A minibinder against a Mucilaginibacter DUF4783 domain-containing protein

The starting design was a helical minibinder of 64 residues that lay across the strands of its target, a DUF4783 domain-containing protein from Mucilaginibacter. All structures and binding outcomes here were computed, not measured in the lab.

Target sequence: MKVIYLHSIILLFLQPLGVKADPIDNIMHMLRQGNTYELSKLFSDNVEVTVLDSDNSLDKATAVPALDKFFADNKPKSVRLFHKIDSNPNYLFGVVFLNTDKGLYRIALTLDKHGTEMKIVEMRIEVEKTK

Starting design: DELEFAKYLTPEELSEALKMRDYLGSQGNPNESPEEKRKRKKYKRRYLEILFIAAERKKRAQNQ

Here is the predicted structure of the unmutated complex.
């Protein structure tokens, strides 16, 4: 009897709490680091990236240097998840807040499943409306 | 947290938010037309507005 409960307790302690391969958590980590290289690996071939109130979307090749400049000008301090929609396993819409040395930004992310991977198909960085 | 989100909306606001969420959750189509793309961006903007309303109400409730 007691040996059975010990094995059950061990199994409970071995269960990872909140450990998931959630693509939004990985992206938040890359954003906090300003890691454009790792982030670009998640871009779909036809990604649309908008940096700061532009109606002109950037493609994959032009988005990388634009994001490098953004992180150079705005050093990340922290990232928090505001909300996500992930009820369809082939689609994720998420919004995160990026706190930087120059202010607060909101980043909207749209991911689609391409094969076995979730790829970024849209990323939009805007100034958050605060004083 | 979706449950906490719904808690801070009127029934009308919640209904609108769920409609926007369902529309946005269905958009994994690479054949999206320019009009569908513009509608999706409009729905994303409106959905964010509703989320920020809920977040403001939650913040006010937590300051008691």

The binder's third helix made most of the contacts. Its Tyr47, Leu48, Leu51, Phe52 and Ala55 covered a patch that included target Phe82, His83, Ile85, Phe93, Val95 and Phe97, while its Lys37, Arg40 and Lys44 formed salt bridges with target Glu48 or Glu122. The second helix rested against target Ile85 and Asn88. Each variant was made from the baseline, the best design up to that point, and compared with it.

With Lys44Ala in place, the binder was predicted to match the baseline. The third-helix lysine had touched target Phe93, hydrogen-bonded to Thr110 and paired with Glu122, whereas alanine kept only Phe93. This suggested that the lysine's polar contacts brought little net benefit. The baseline stayed as it was.

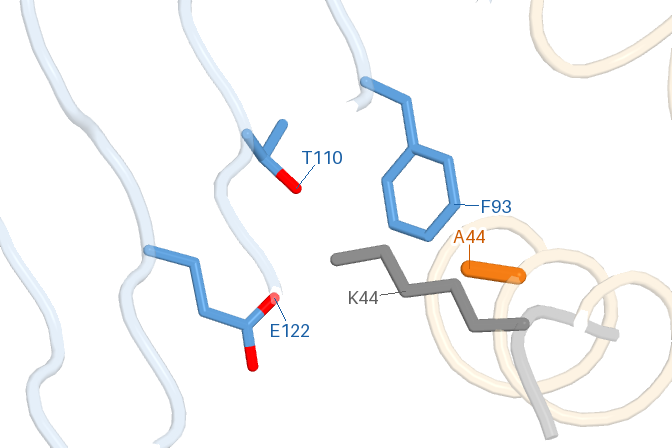
Lys44Ala, with the old side chain in gray, the new one in orange, and target Phe93, Thr110 and Glu122 in blue. Dashes in these pictures mark polar contacts in a single prediction; a bond that most other predictions lack is treated as absent in the text.

For Leu24Trp, the model expected binding to fall. The second-helix leucine had rested on target Ile85, and the variant could not be placed with confidence. The much larger indole may not have fitted there.

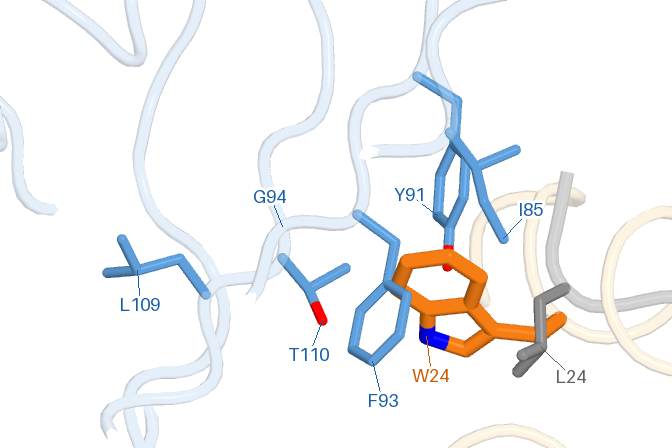
Leu24Trp laid onto the earlier pose, with target residues including Ile85, Tyr91 and Phe93.

Under Leu48Phe, predicted affinity went down. Binder Leu48 had sat against target Val95, and no reliable pose emerged with phenylalanine. A rigid ring in the middle of the third helix may have crowded the target's strands.

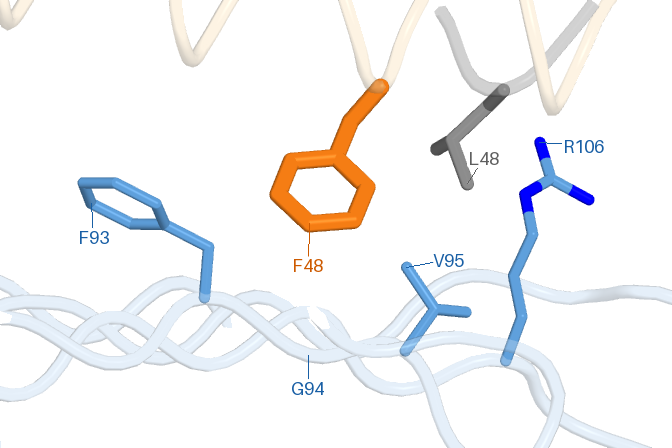
Leu48Phe with target Phe93, Gly94, Val95 and Arg106.

Arg21Lys + Phe52Arg disfavored binding in the prediction and left the pose uncertain. Binder Arg21 had touched target Ile85, and Phe52 had lain against target Phe82, Phe97 and Arg106. A positive charge among aromatic rings and beside another arginine was a plausible liability, but the two swaps were not separated.

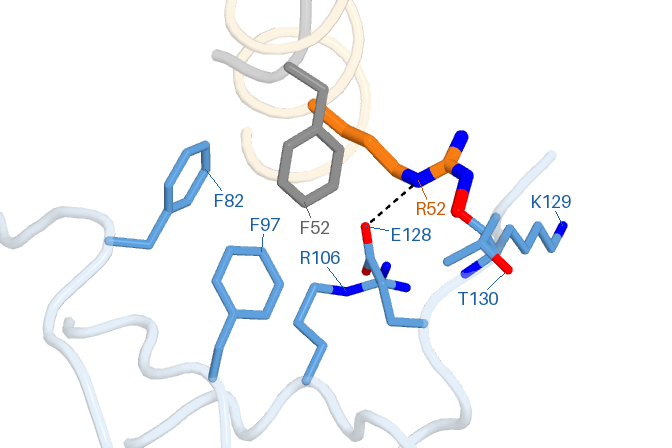
Phe52Arg with target residues including Phe82, Phe97 and Arg106.

With Lys44Glu in place, the binder was predicted to outperform the baseline by a wide margin. Glutamate kept the Phe93 contact and the Thr110 hydrogen bond on the target, fitted against Thr110, and added a hydrogen bond to Tyr91. Binder Arg40 also reached Thr110. Accepting hydrogen bonds from these hydroxyls apparently outweighed trading a salt bridge with target Glu122 for a nearby like charge. This variant became the baseline.

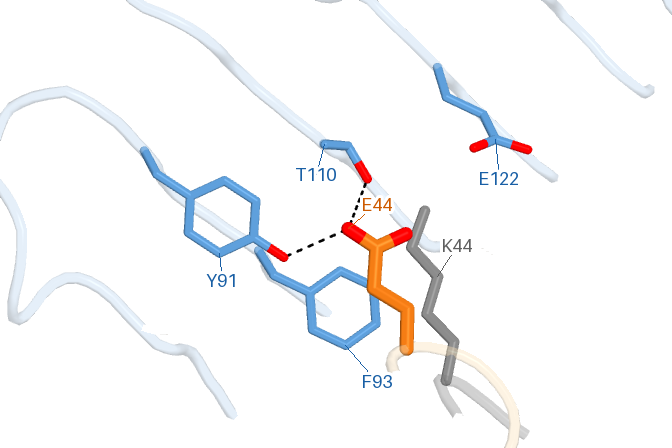
Lys44Glu with target Tyr91, Phe93, Thr110 and Glu122.

For Gln27Asn + Tyr47His, the model expected binding to fall steeply, and it found no dependable pose. Binder Gln27, in a loop, had touched target Tyr91 and made a backbone hydrogen bond to Asn88. Binder Tyr47 had hydrogen-bonded to target His83 and covered His83 and Ile85. Both replacements were smaller and may have fallen short, though neither could be blamed alone.

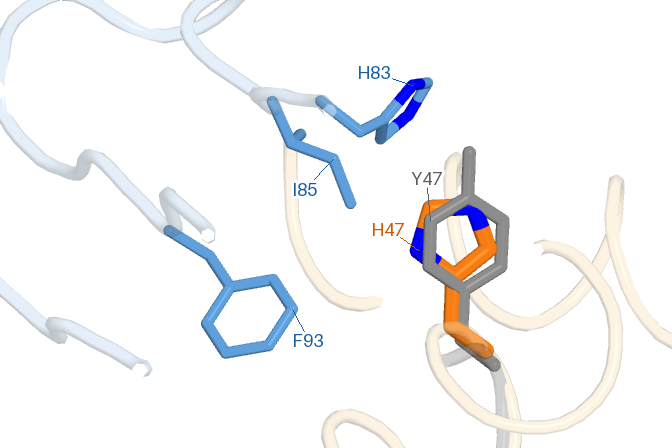
Tyr47His laid onto the earlier pose, with target His83, Ile85 and Phe93.

Under Arg21Val, computed affinity went down. The second-helix arginine had leaned on target Ile85, which valine only grazed. Reach probably mattered more here than a hydrophobic side chain.

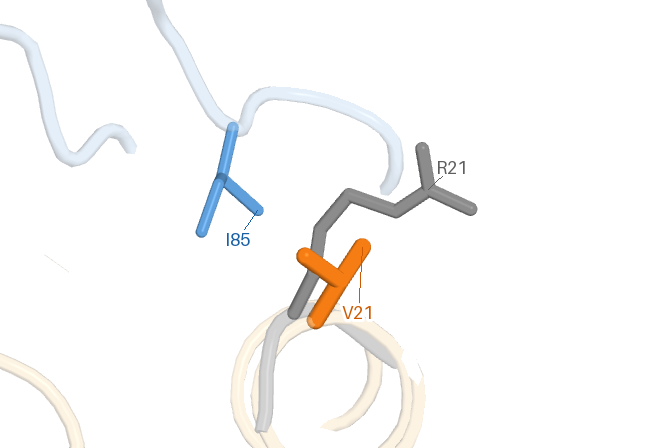
Arg21Val with target Ile85, the old binder laid onto the new pose.

Phe5Tyr + Glu44Asp was predicted to disfavor binding. In the first helix, tyrosine touched target Phe82 as phenylalanine had. Aspartate, a carbon shorter than glutamate, gained a salt bridge with target Arg124 but lost the hydrogen bonds to Tyr91 and Thr110 while staying near Glu122. That loss may have contributed, although either swap could have caused the decline.

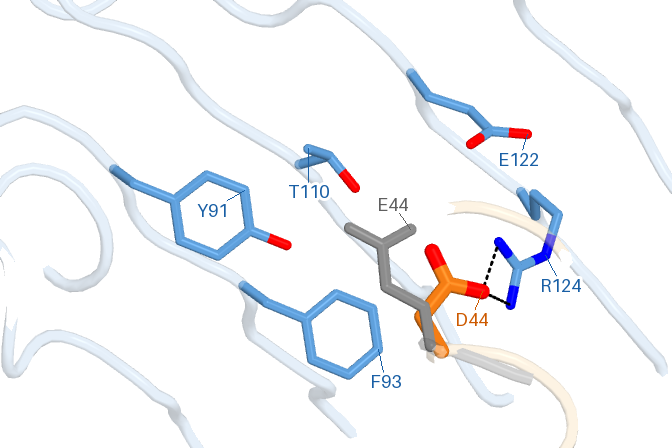
Glu44Asp with target Tyr91, Phe93, Thr110, Glu122 and Arg124.

With Gly25Leu + Asn29Asp in place, the binder outperformed the baseline in the prediction. Leucine kept the second helix's backbone hydrogen bond to target Asn88 and added packing against Ile85 and Ser87, although binder Leu24 lost touch with Ile85. Loop residue 29 only brushed target Asp112, before and after. The new packing seemed the likelier cause, but neither swap was tested alone. Both were carried forward.

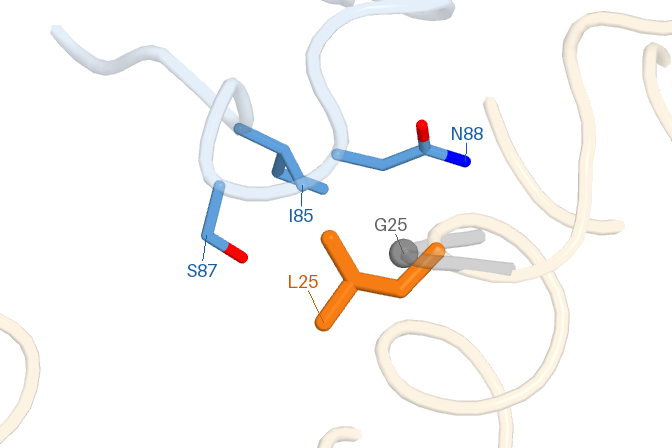
Gly25Leu with target Ile85, Ser87 and Asn88.

For Glu44Thr, the model expected binding to fall. Threonine still touched target Phe93 but made no hydrogen bond to Tyr91 or Thr110, and binder Arg40 lost its Thr110 contact. A short polar side chain apparently could not stand in for glutamate.

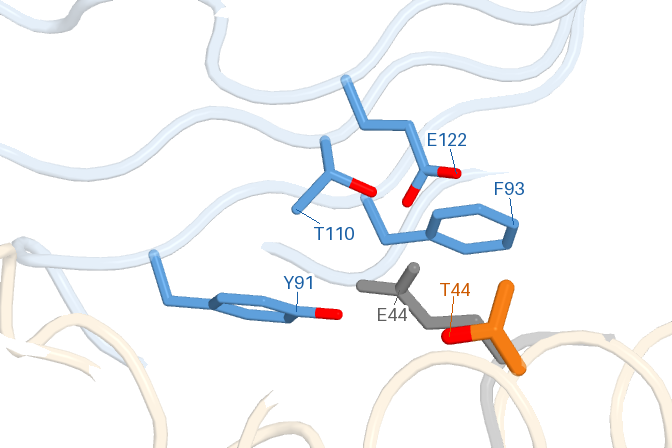
Glu44Thr with target Tyr91, Phe93, Thr110 and Glu122.

Under Arg45Phe, predicted affinity dropped sharply. The third-helix arginine had paired with target Glu122, close to the like charge of Arg124. Phenylalanine instead met target Ile85, Tyr91, Phe93 and Thr110, with the binder in a different pose. The ring may have drawn the binder into a poorer arrangement overall.

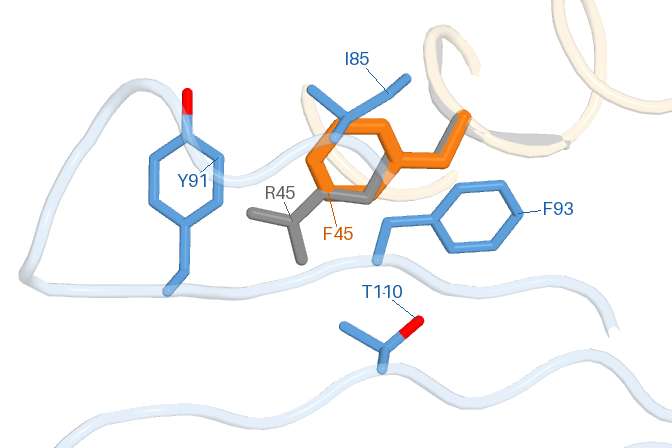
Arg45Phe with target Ile85, Tyr91, Phe93 and Thr110, the old binder laid onto the new pose.

Tyr47Asp strongly disfavored binding in the model, which could no longer settle on a pose. A small charged group had replaced the ring that covered target His83 and Ile85 and hydrogen-bonded to His83. As with the earlier variant carrying histidine here, the result suggested a need for tyrosine's size and reach.

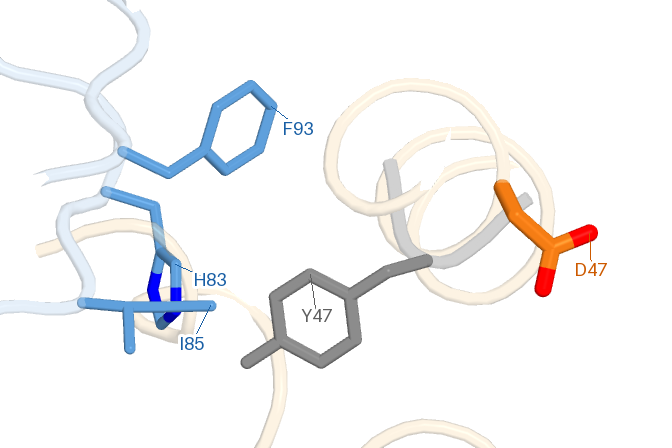
Tyr47Asp laid onto the earlier pose, with target His83, Ile85 and Phe93.

With Phe52Leu in place, the binder was predicted to outperform the baseline. Leucine gave up target Phe97 but kept Phe82 and Arg106. Meanwhile binder Leu48 reached target Arg106, and Leu24 regained Ile85. The smaller hydrophobic side chain may have let the helices settle more snugly, and this variant became the baseline.

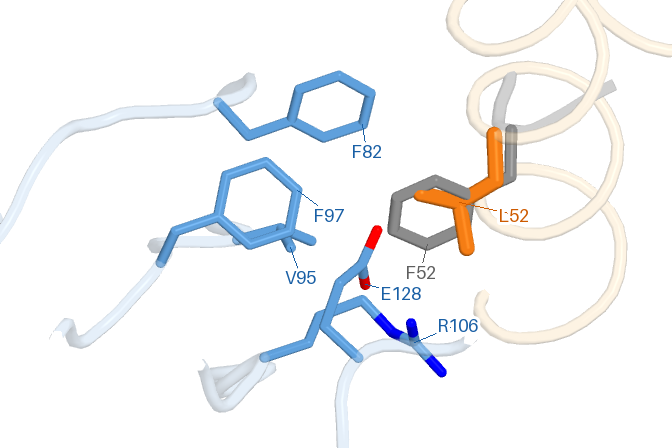
Phe52Leu with target Phe82, Val95, Phe97, Arg106 and Glu128.

For Lys41Pro, the model expected binding to fall. The lysine had formed a salt bridge with target Glu48 and lain against Glu122, whereas proline only skimmed Glu122. Binder Arg40 found new partners in target Tyr91 and Asp112, but Lys37 lost its bridge to Glu48 and the second helix lost some packing. Proline may also have distorted the third helix.

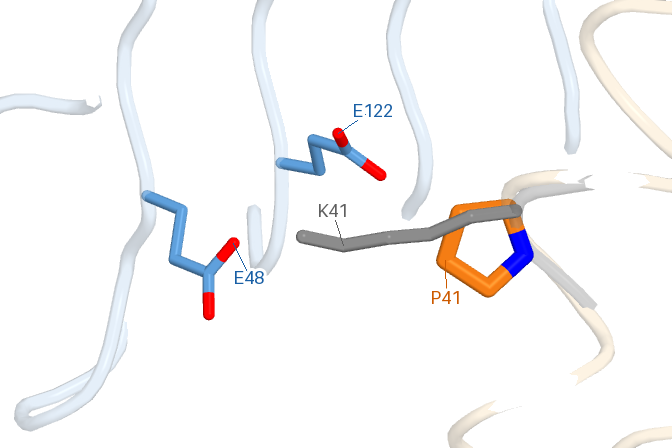
Lys41Pro with target Glu48 and Glu122.

Under Leu52Trp, modelled affinity went down a long way. Tryptophan hydrogen-bonded to target Glu128 but abandoned leucine's packing on Phe82 and Arg106. Since leucine had also beaten phenylalanine, the site appeared to suit a compact hydrophobic residue.

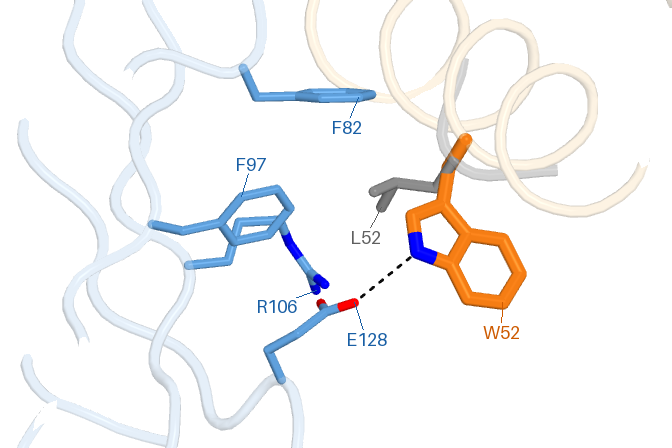
Leu52Trp with target Phe82, Phe97, Arg106 and Glu128.

Phe5Tyr on its own was predicted to disfavor binding heavily. Phenylalanine had touched target Phe82, but tyrosine held no consistent contact and the pose changed. Tyrosine had kept that contact in the earlier paired variant, so the contacts did not explain why an added hydroxyl cost so much here.

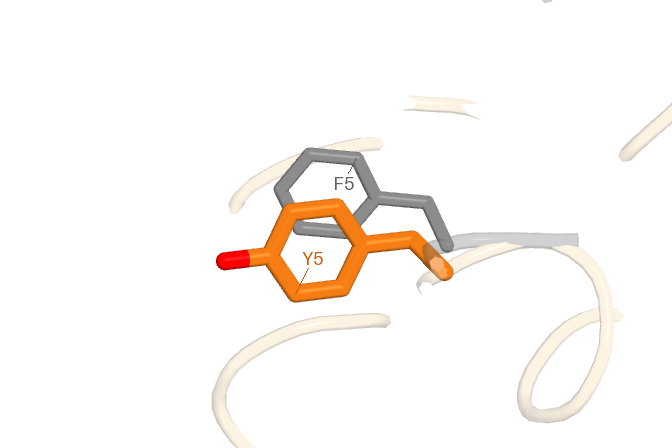
Phe5Tyr, the old binder laid onto the new pose, with no target residue close enough to be drawn.

With Gln27Lys in place, the binder was predicted to match the baseline. Lysine lost the contact with target Tyr91 but preserved the hydrogen bond to Asn88, which came from the backbone and so needed no particular side chain. The swap was not kept.

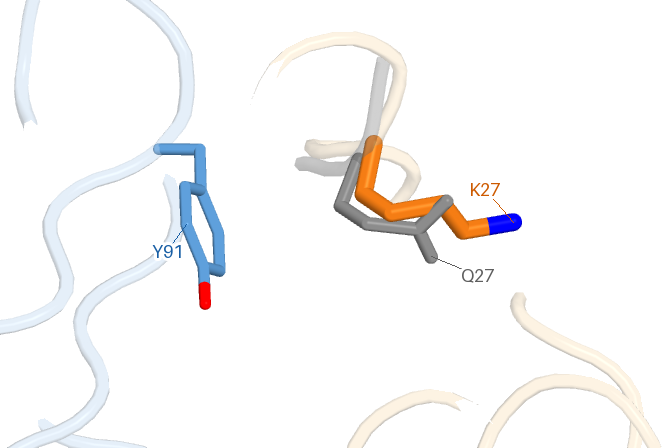
Gln27Lys with target Tyr91.

For Gln27Lys + Glu44Ala, the model expected binding to fall. This time lysine retained both the Asn88 and Tyr91 contacts on the target, while alanine touched only Phe93. Because Gln27Lys alone had been neutral, the loss of glutamate's hydrogen bonds to Tyr91 and Thr110 was the probable cause.

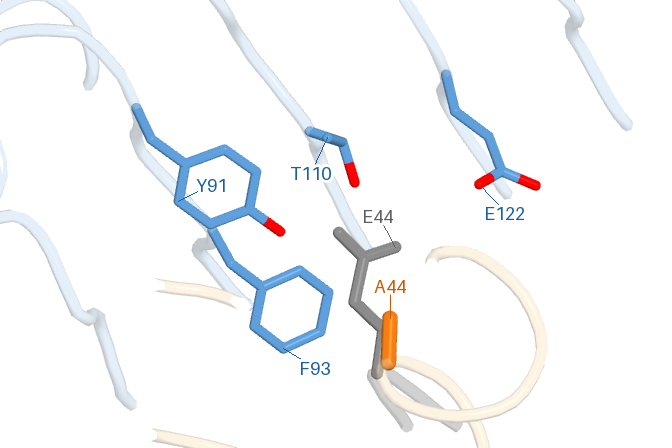
Glu44Ala with target Tyr91, Phe93, Thr110 and Glu122.

The best design overall carried Gly25Leu + Asn29Asp + Lys44Glu + Phe52Leu. It was predicted to bind far better than the starting design, with a confidently modelled interface.

Final design: DELEFAKYLTPEELSEALKMRDYLLSQGDPNESPEEKRKRKKYERRYLEILLIAAERKKRAQNQ

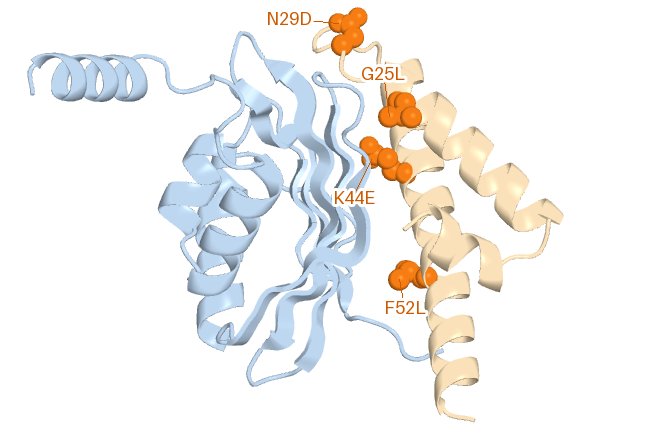
The whole final complex, with the target in pale blue, the binder in pale orange, and side chains that differ from the start as orange spheres.

For this target, the predictions favored glutamate at binder position 44, long enough to hydrogen-bond to target Tyr91 and Thr110 even with Glu122 nearby. They favored Tyr47 over target His83 and Ile85, and leucines at 48 and 52 against the patch around target Phe82, Val95 and Arg106. Binder Phe5, Leu51 and Ala55 completed the cover of Phe82. On the second helix, the preferred design brought Arg21, Leu24 and Leu25 to target Ile85, with the backbone at 25 and 27 bonding to Asn88. Basic residues at 37, 40, 41 and 45 lined the region around target Glu48 and Glu122.

The predictions argued against larger aromatic residues at binder positions 24, 48 and 52, phenylalanine at 45, tyrosine at 5, proline at 41, and shorter side chains at 21, 44 and 47.